Designing a nanobody against a coiled-coil protein from Chromatiales

The surface covered by the binder is helical and rich in charge. One stretch of the target offers several acidic side chains among small and polar ones, while a stretch farther along the chain mixes arginines with more acids, and each includes a leucine. The target is a coiled coil domain-containing protein from Chromatiales, and the binder is a nanobody of 124 residues. Nothing here is measured in a lab: the structures are computed, and each outcome is called from a model's assessment of the interface.

Target sequence: MNDTSARERFIASTKERLDQLNAEIDKLEARADEVRAESRRKLDAQREEMQQRRDELEKKLREVRAASEAQFDKLKLEAEHAWKAFRNSVNYFRSHFK

Starting nanobody: EVQLVESGGGLVRAGGSLRLSCAASLRDYEGISLRFGWFRQDPGKEREFVAAIYWFSDITSYPDSVKGRFTISKDNARNAVYLQMNNLKPEDTAVYYCAVRLFGSSSRKYYQYWGQGTQVTVSS

Predicted structure:
Amino acid sequence: MNDTSARERFIASTKERLDQLNAEIDKLEARADEVRAESRRKLDAQREEMQQRRDELEKKLREVRAASEAQFDKLKLEAEHAWKAFRNSVNYFRSHFK
Amino acid sequence: EVQLVESGGGLVRAGGSLRLSCAASLRDYEGISLRFGWFRQDPGKEREFVAAIYWFSDITSYPDSVKGRFTISKDNARNAVYLQMNNLKPEDTAVYYCAVRLFGSSSRKYYQYWGQGTQVTVSS
Repeated sequence: MNDTSARERFIASTKERLDQLNAEIDKLEARADEVRAESRRKLDAQREEMQQRRDELEKKLREVRAASEAQFDKLKLEAEHAWKAFRNSVNYFRSHFK
Repeated sequence: EVQLVESGGGLVRAGGSLRLSCAASLRDYEGISLRFGWFRQDPGKEREFVAAIYWFSDITSYPDSVKGRFTISKDNARNAVYLQMNNLKPEDTAVYYCAVRLFGSSSRKYYQYWGQGTQVTVSS
């Protein structure tokens, strides 16, 4: 009962934070002419990295949604690690822009 | 599968207002991120981005051409998205489309599903 409420709050919070990072990515992509010259060849690889990390986070959140009470604490930690990996990939992507 | 149906278009004088609606069929959608958008298109031209809303955060985005005049909003209970258009100008005349992007690993398009469009005509 409280466990279900905590799970739903965790998922809702993570969806909000995911939207924030996705909006930031969209802003960066609109600034394609402001990419550093030395980074232009790396952009497709960086986009692929971000996409992979986002997909991993989505998978972990689905697992959290389906988790038993016994599984929730472990899967929550895994989802938080996936979130941090996604966030870090976005920060690295941002570093390629002037 | 997602189906989108726009409504609310019509003829209005310059300076007037219209509110567009987009009813979305999101049956069994369990994803963690989705974005609705409004686009508009003149005959013979490319579609132009008008507004977006990120469903779970209410973050919105607008190009300078409509910022301050247009507002995107949503209704979670009805799975509906709205575009309030104020201070309309003749250059806002276009077919307006609702669209949705479902985020996923294989998606390369900004938006996967589109409505049929609704005509907005602004007379001078």

Residues are numbered sequentially along each chain, without an antibody numbering scheme. All three binding loops reach the target at the start. In CDR1, Ile32 lies against target Lys15, Leu18, Leu57, Glu58 and Leu61, Ser33 hydrogen-bonds to target Asp19 and Asn22, and Arg35 forms a salt bridge with target Asp26. In CDR2, Tyr54, Phe56, Ser57 and Ile59 gather around target Asp19. In CDR3, Phe103 rests on target Asn22, the backbone of Ser105 bonds to target Asp55, and Arg101 sits near the like charge of target Arg54. Each step mutates the best design so far and is compared with it.

E30Y+Y54G is predicted to leave the binder about as potent as the starting design, which stays in place. Binder Glu30 only grazes target Arg62 and Arg65, and tyrosine there finds no lasting partner. Binder Tyr54 lies across target Asp19, Asn22 and Ala23 and hydrogen-bonds to Asp26, whereas glycine merely brushes Asp19. The pose shifts: binder Ile32 and Ser33 leave target Leu18, Ser33 trades its bond to Asp19 for one to Glu58, and Arg35 gains a salt bridge with Asp19. These new contacts may offset the lost ring, but the two mutations cannot be judged separately.

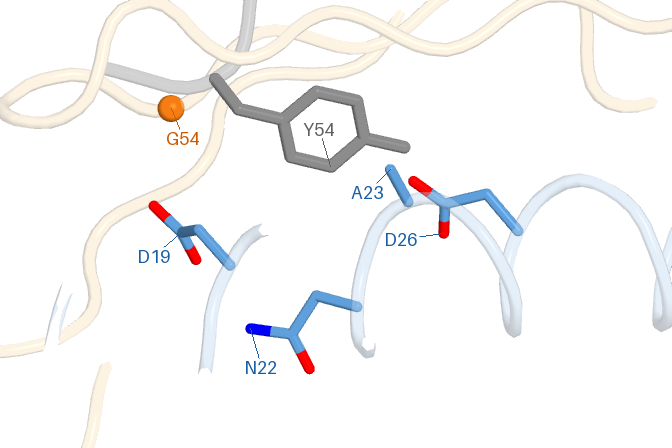
Y54G beside target Asp19, Asn22, Ala23 and Asp26, with the old side chain in gray, the new residue in orange and the target's residues in blue. Dashes in these pictures mark polar contacts in a single prediction; the description keeps to bonds found in a majority of the models.

Scoring of F56K places it far below the starting design, and it is dropped. Binder Phe56 rests against target Lys15 while its backbone hydrogen-bonds to Asp19. With lysine, the model cannot place the binder reliably. An aromatic ring suits the long hydrocarbon stem of a lysine, and putting a second positive charge there may be costly.

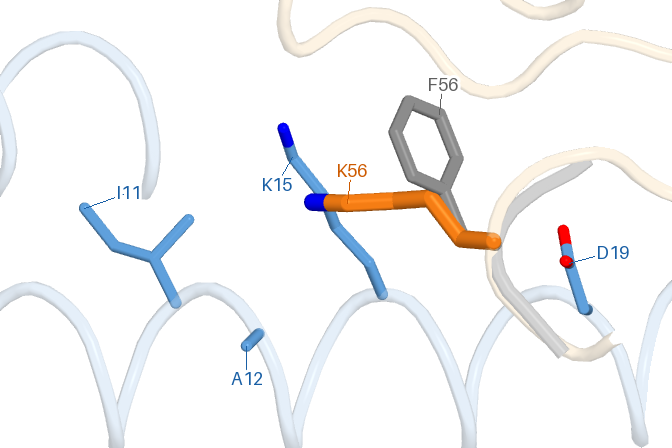
F56K laid onto the earlier pose, with target Ile11, Ala12, Lys15 and Asp19.

Per the model, binding after F56I moves sharply downward, so the starting design stays. Again no dependable pose emerges to replace the contacts with target Lys15 and Asp19. Isoleucine is uncharged, so repulsion cannot be the whole story at this position. Being hydrophobic is apparently not enough, and a branched side chain may be a poor substitute for a flat ring.

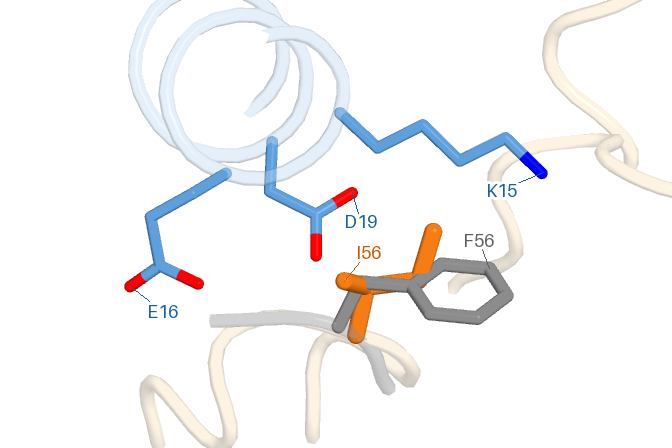
F56I near target Lys15, Glu16 and Asp19.

E30L+F56E may render the binder far less potent, and the pair is discarded. The light touch of binder Glu30 on the target arginines and the packing of Phe56 give way to an uncertain placement. Glutamate could in principle pair with target Lys15, but it would also sit near Asp19. The loss resembles the earlier ones at position 56, though the leucine may contribute.

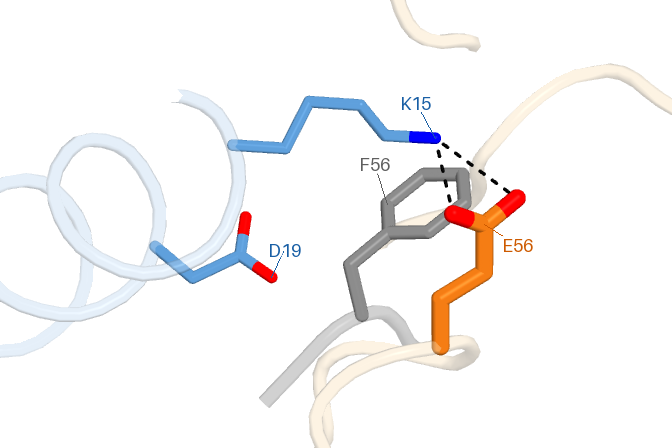
F56E with target Lys15 and Asp19.

Scoring of S107L puts it above the starting design, and it becomes the best design so far. This CDR3 position lies at the rim, where serine and leucine alike only skim target Gln51. Elsewhere, binder Ser33 loses its packing on target Leu18 and its hydrogen bond to Asp19. The contacts do not explain the predicted gain.

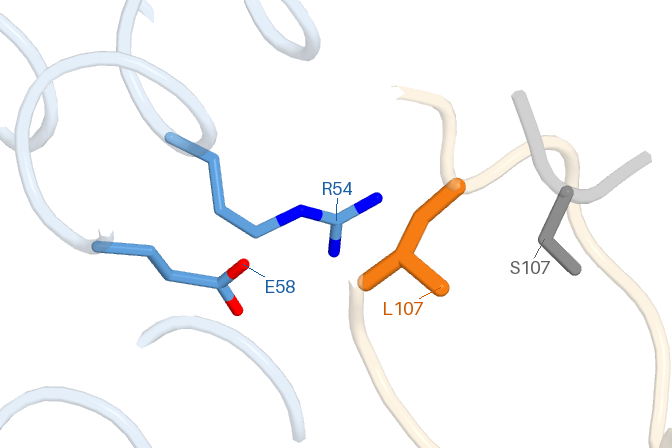
S107L with target Arg54 and Glu58.

After Y54H+F56L, modelled binding falls far below the best design so far, and neither mutation is kept. The binder adopts a different pose. Its residue 54 leaves the patch from target Asp19 to Asp26, and the histidine lies against target Glu29 and Ala30, bonding to Asp33. Binder Leu56 leaves Lys15 for Asn22, Ala23 and Asp26, with a backbone bond to the last. CDR2 has in effect slid along the helix, which suggests that the two original rings together help set its register.

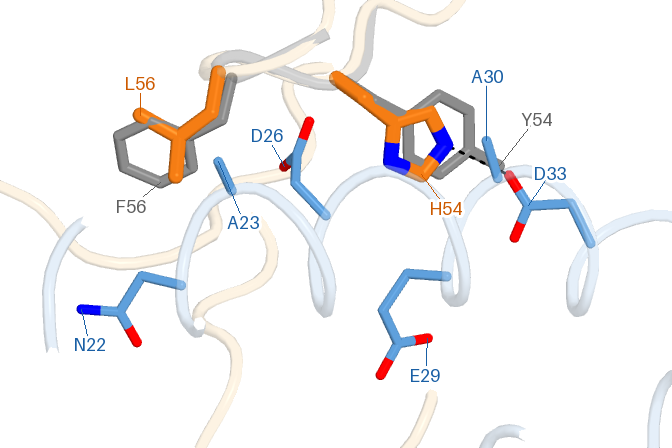
Y54H+F56L with the old binder laid onto the new pose, showing target Asn22, Ala23, Asp26, Glu29, Ala30 and Asp33.

F56S is expected to make the binder less potent, and it is set aside. Serine still touches target Lys15 and keeps the backbone bond to Asp19, while binder Ile32 gains contact with target Arg62. The penalty is milder than with lysine or isoleucine. One reading is that a small side chain lets the loop sit as before but covers less of the target than the ring does.

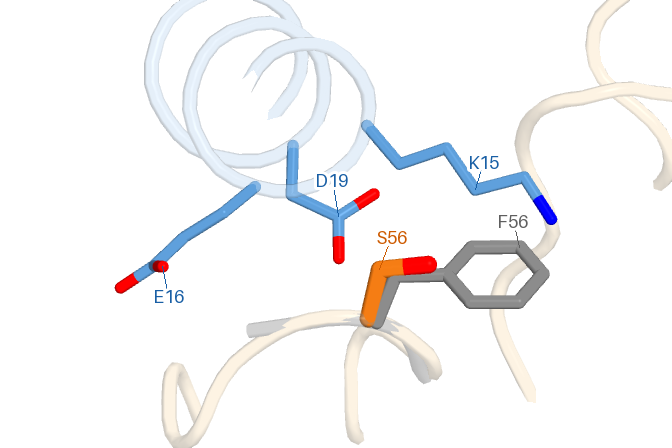
F56S beside target Lys15, Glu16 and Asp19.

Scoring of Y54T ranks it far below the best design so far, which keeps its tyrosine. The model no longer settles on a pose. Threonine has a hydroxyl too, but is probably too short to cover target Asp19, Asn22 and Ala23 and also reach Asp26.

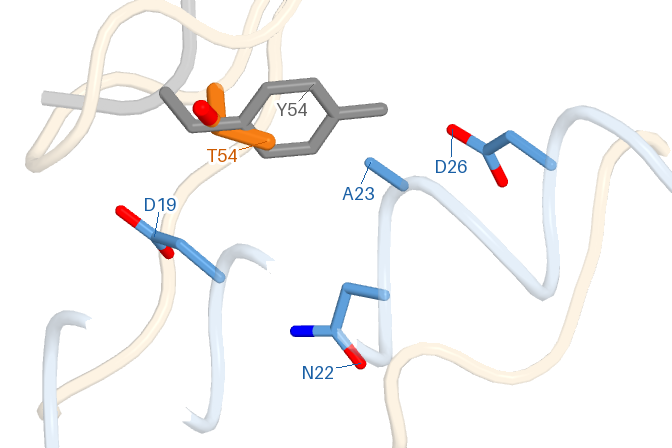
Y54T with target Asp19, Asn22, Ala23 and Asp26.

Predicted binding after Y54E drops steeply, and the mutation is not kept. No trustworthy pose remains. Glutamate removes the ring and would put a negative charge between target Asp19 and Asp26, where tyrosine offers a neutral hydrogen-bond donor.

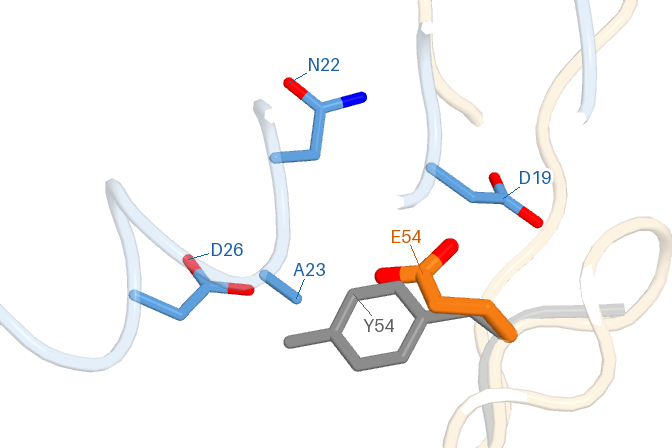
Y54E laid onto the earlier pose, with target Asp19, Asn22, Ala23 and Asp26.

Y54I may leave the binder much less potent, so it too is dropped. The binder's placement is again uncertain. Isoleucine could offer a nonpolar surface to target Ala23, but it has neither the flat face of tyrosine nor a group that can bond to Asp26.

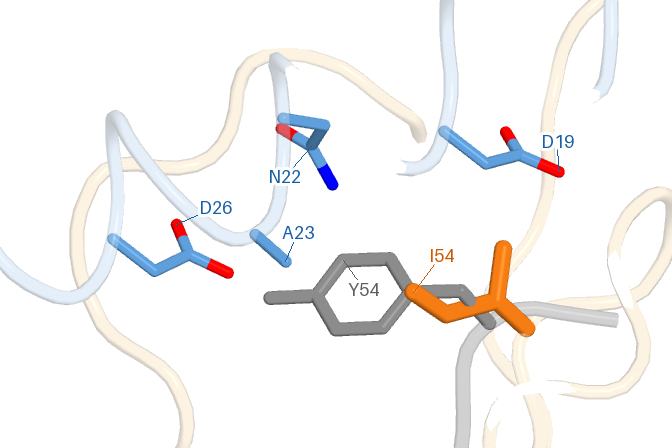
Y54I near target Asp19, Asn22, Ala23 and Asp26.

Scoring of Y54R places it far beneath the best design so far, which is unchanged. Arginine looks like a natural partner for target Asp19 and Asp26, yet it yields no reliable pose. Since acidic, basic, polar and aliphatic replacements all fare badly, the position seems to reward tyrosine's combination of shape and hydrogen bonding more than any charge.

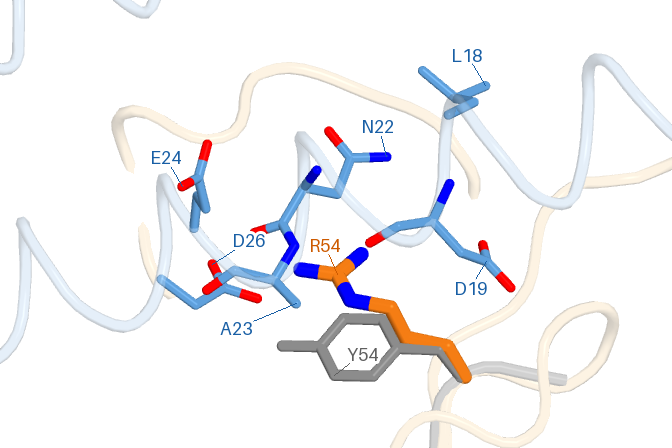
Y54R laid onto the earlier pose, with target Leu18, Asp19, Asn22, Ala23, Glu24 and Asp26.

Per the model, Y54A+F56I sends binding far downward, and the pair is discarded. Both rings that cover the helix from target Lys15 to Asp26 are gone, and no convincing pose is found. F56I alone is already very costly in the starting design, so this step says little about alanine.

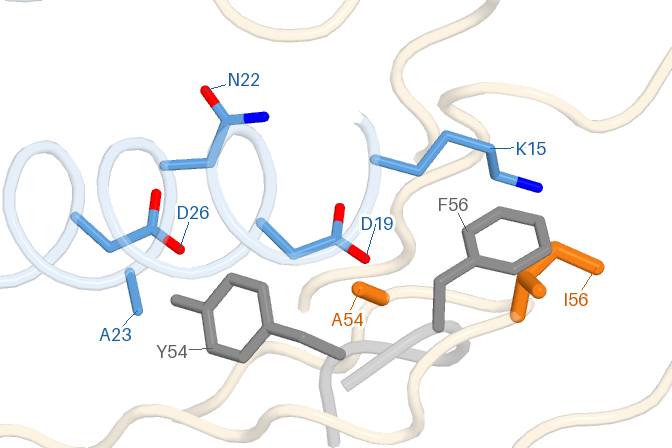
Y54A+F56I with target Lys15, Asp19, Asn22, Ala23 and Asp26.

E30D+R35K may render the binder more potent, and both mutations join S107L in the best design so far. Before this step, binder Glu30 makes a backbone hydrogen bond to target Arg65. The shorter aspartate instead lies against Arg62 and forms a salt bridge with it, while binder Lys35 preserves the bridge that arginine makes with target Asp26. The backbone of binder Gly31 gains a bond to target Lys15 as Ile32 loses contact with that residue. Both mutations keep a charge that complements the target, and either could be behind the gain.

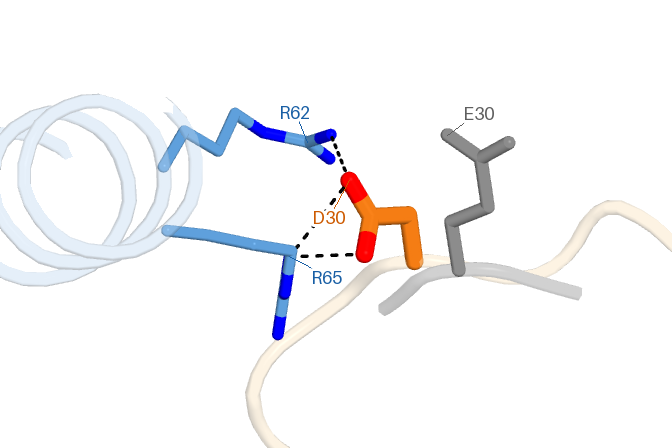
E30D with target Arg62 and Arg65.

Scoring of G31L sets it above the best design so far, and it is carried forward. Glycine and leucine at this CDR1 position make the same backbone hydrogen bond to target Lys15, so no new contact of the side chain accounts for the gain. Replacing a flexible glycine may steady the loop, but that is only an inference.

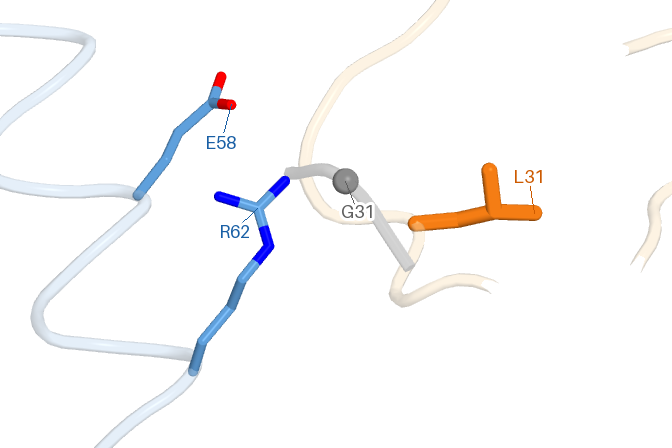
G31L near target Glu58 and Arg62.

Modelled binding after D30E moves neither up nor down to any clear degree, so aspartate stays. In the best design so far, binder Asp30 forms salt bridges with target Arg62 and Arg65, and also packs against Arg62 and bonds to it through the backbone. Glutamate only grazes the two arginines. That these contacts can fade at no clear cost warns against crediting the earlier gain to the aspartate, and exposed salt bridges often contribute little.

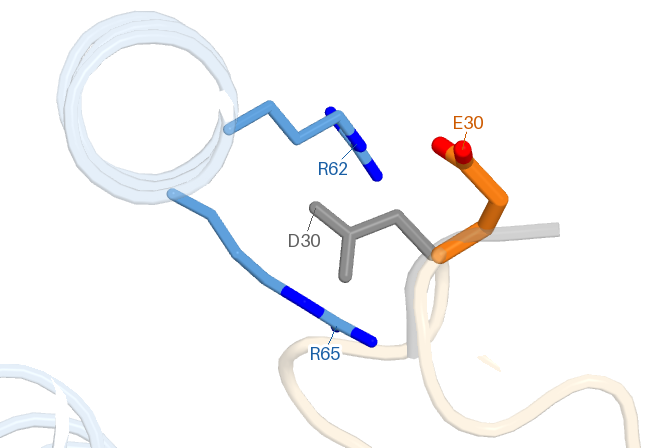
D30E beside target Arg62 and Arg65.

I59V+S105N is predicted to make the binder far less potent, and neither mutation is kept. Binder Ile59 spans target Asp19, Gln20 and Ala23, but the shorter valine reaches only Ala23. Binder Ser105 has a backbone bond to target Asp55, which asparagine hardly touches. Binder Ser57 also loses a hydrogen bond to target Asp19, although Ser33 gains one and Phe56 now packs there. CDR2 and CDR3 both give up contacts, so the loss cannot be assigned to one mutation.

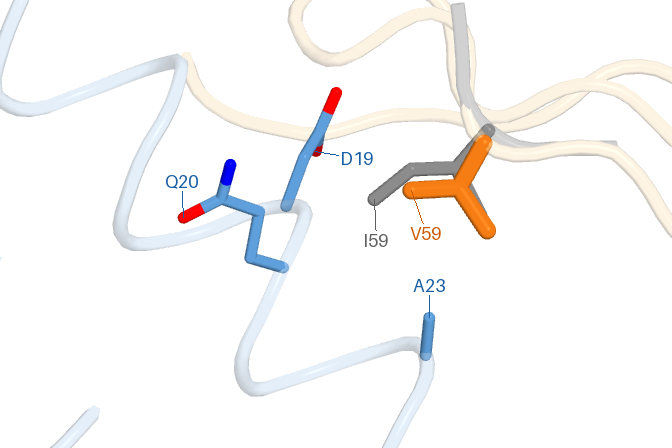
I59V with target Asp19, Gln20 and Ala23.

The best design overall carries E30D+G31L+R35K+S107L. It is predicted to bind far better than the start, and its modelled interface is confident.

Final nanobody: EVQLVESGGGLVRAGGSLRLSCAASLRDYDLISLKFGWFRQDPGKEREFVAAIYWFSDITSYPDSVKGRFTISKDNARNAVYLQMNNLKPEDTAVYYCAVRLFGSSLRKYYQYWGQGTQVTVSS

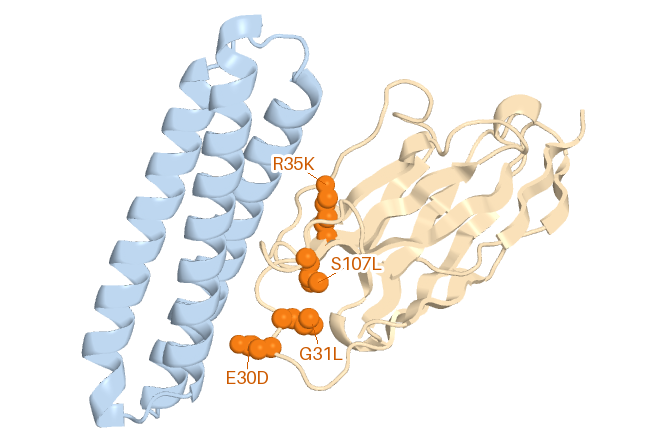
The whole final complex, with the target in pale blue, the binder in pale orange and the side chains that differ from the start as orange spheres.

The predictions favor a binder that keeps its CDR2 rings on the helix around target Asp19: tyrosine at 54 to cover Asp19, Asn22 and Ala23 and bond to Asp26, and phenylalanine at 56 against Lys15. Ser57 and Ile59 complete this patch. Around it, the favored design has a positive residue at 35 facing target Asp26, which binder Arg101 also bridges, and hydrophobic Ile32 and Phe103 against target Leu61 and Asn22 respectively, though those two and Arg101 are never varied. The predicted gains come from CDR1 and CDR3, with leucine preferred at 31 and 107 for reasons the contacts leave open, and either acid serving at 30 near target Arg62 and Arg65.

The predictions argue against charged, aliphatic or small polar replacements for the two rings, even where a charge looks complementary, and against changing Ile59 and Ser105 together to valine and asparagine. The only ring loss without a clear cost is glycine at 54, which comes with a second mutation and a shifted pose and brings no predicted gain.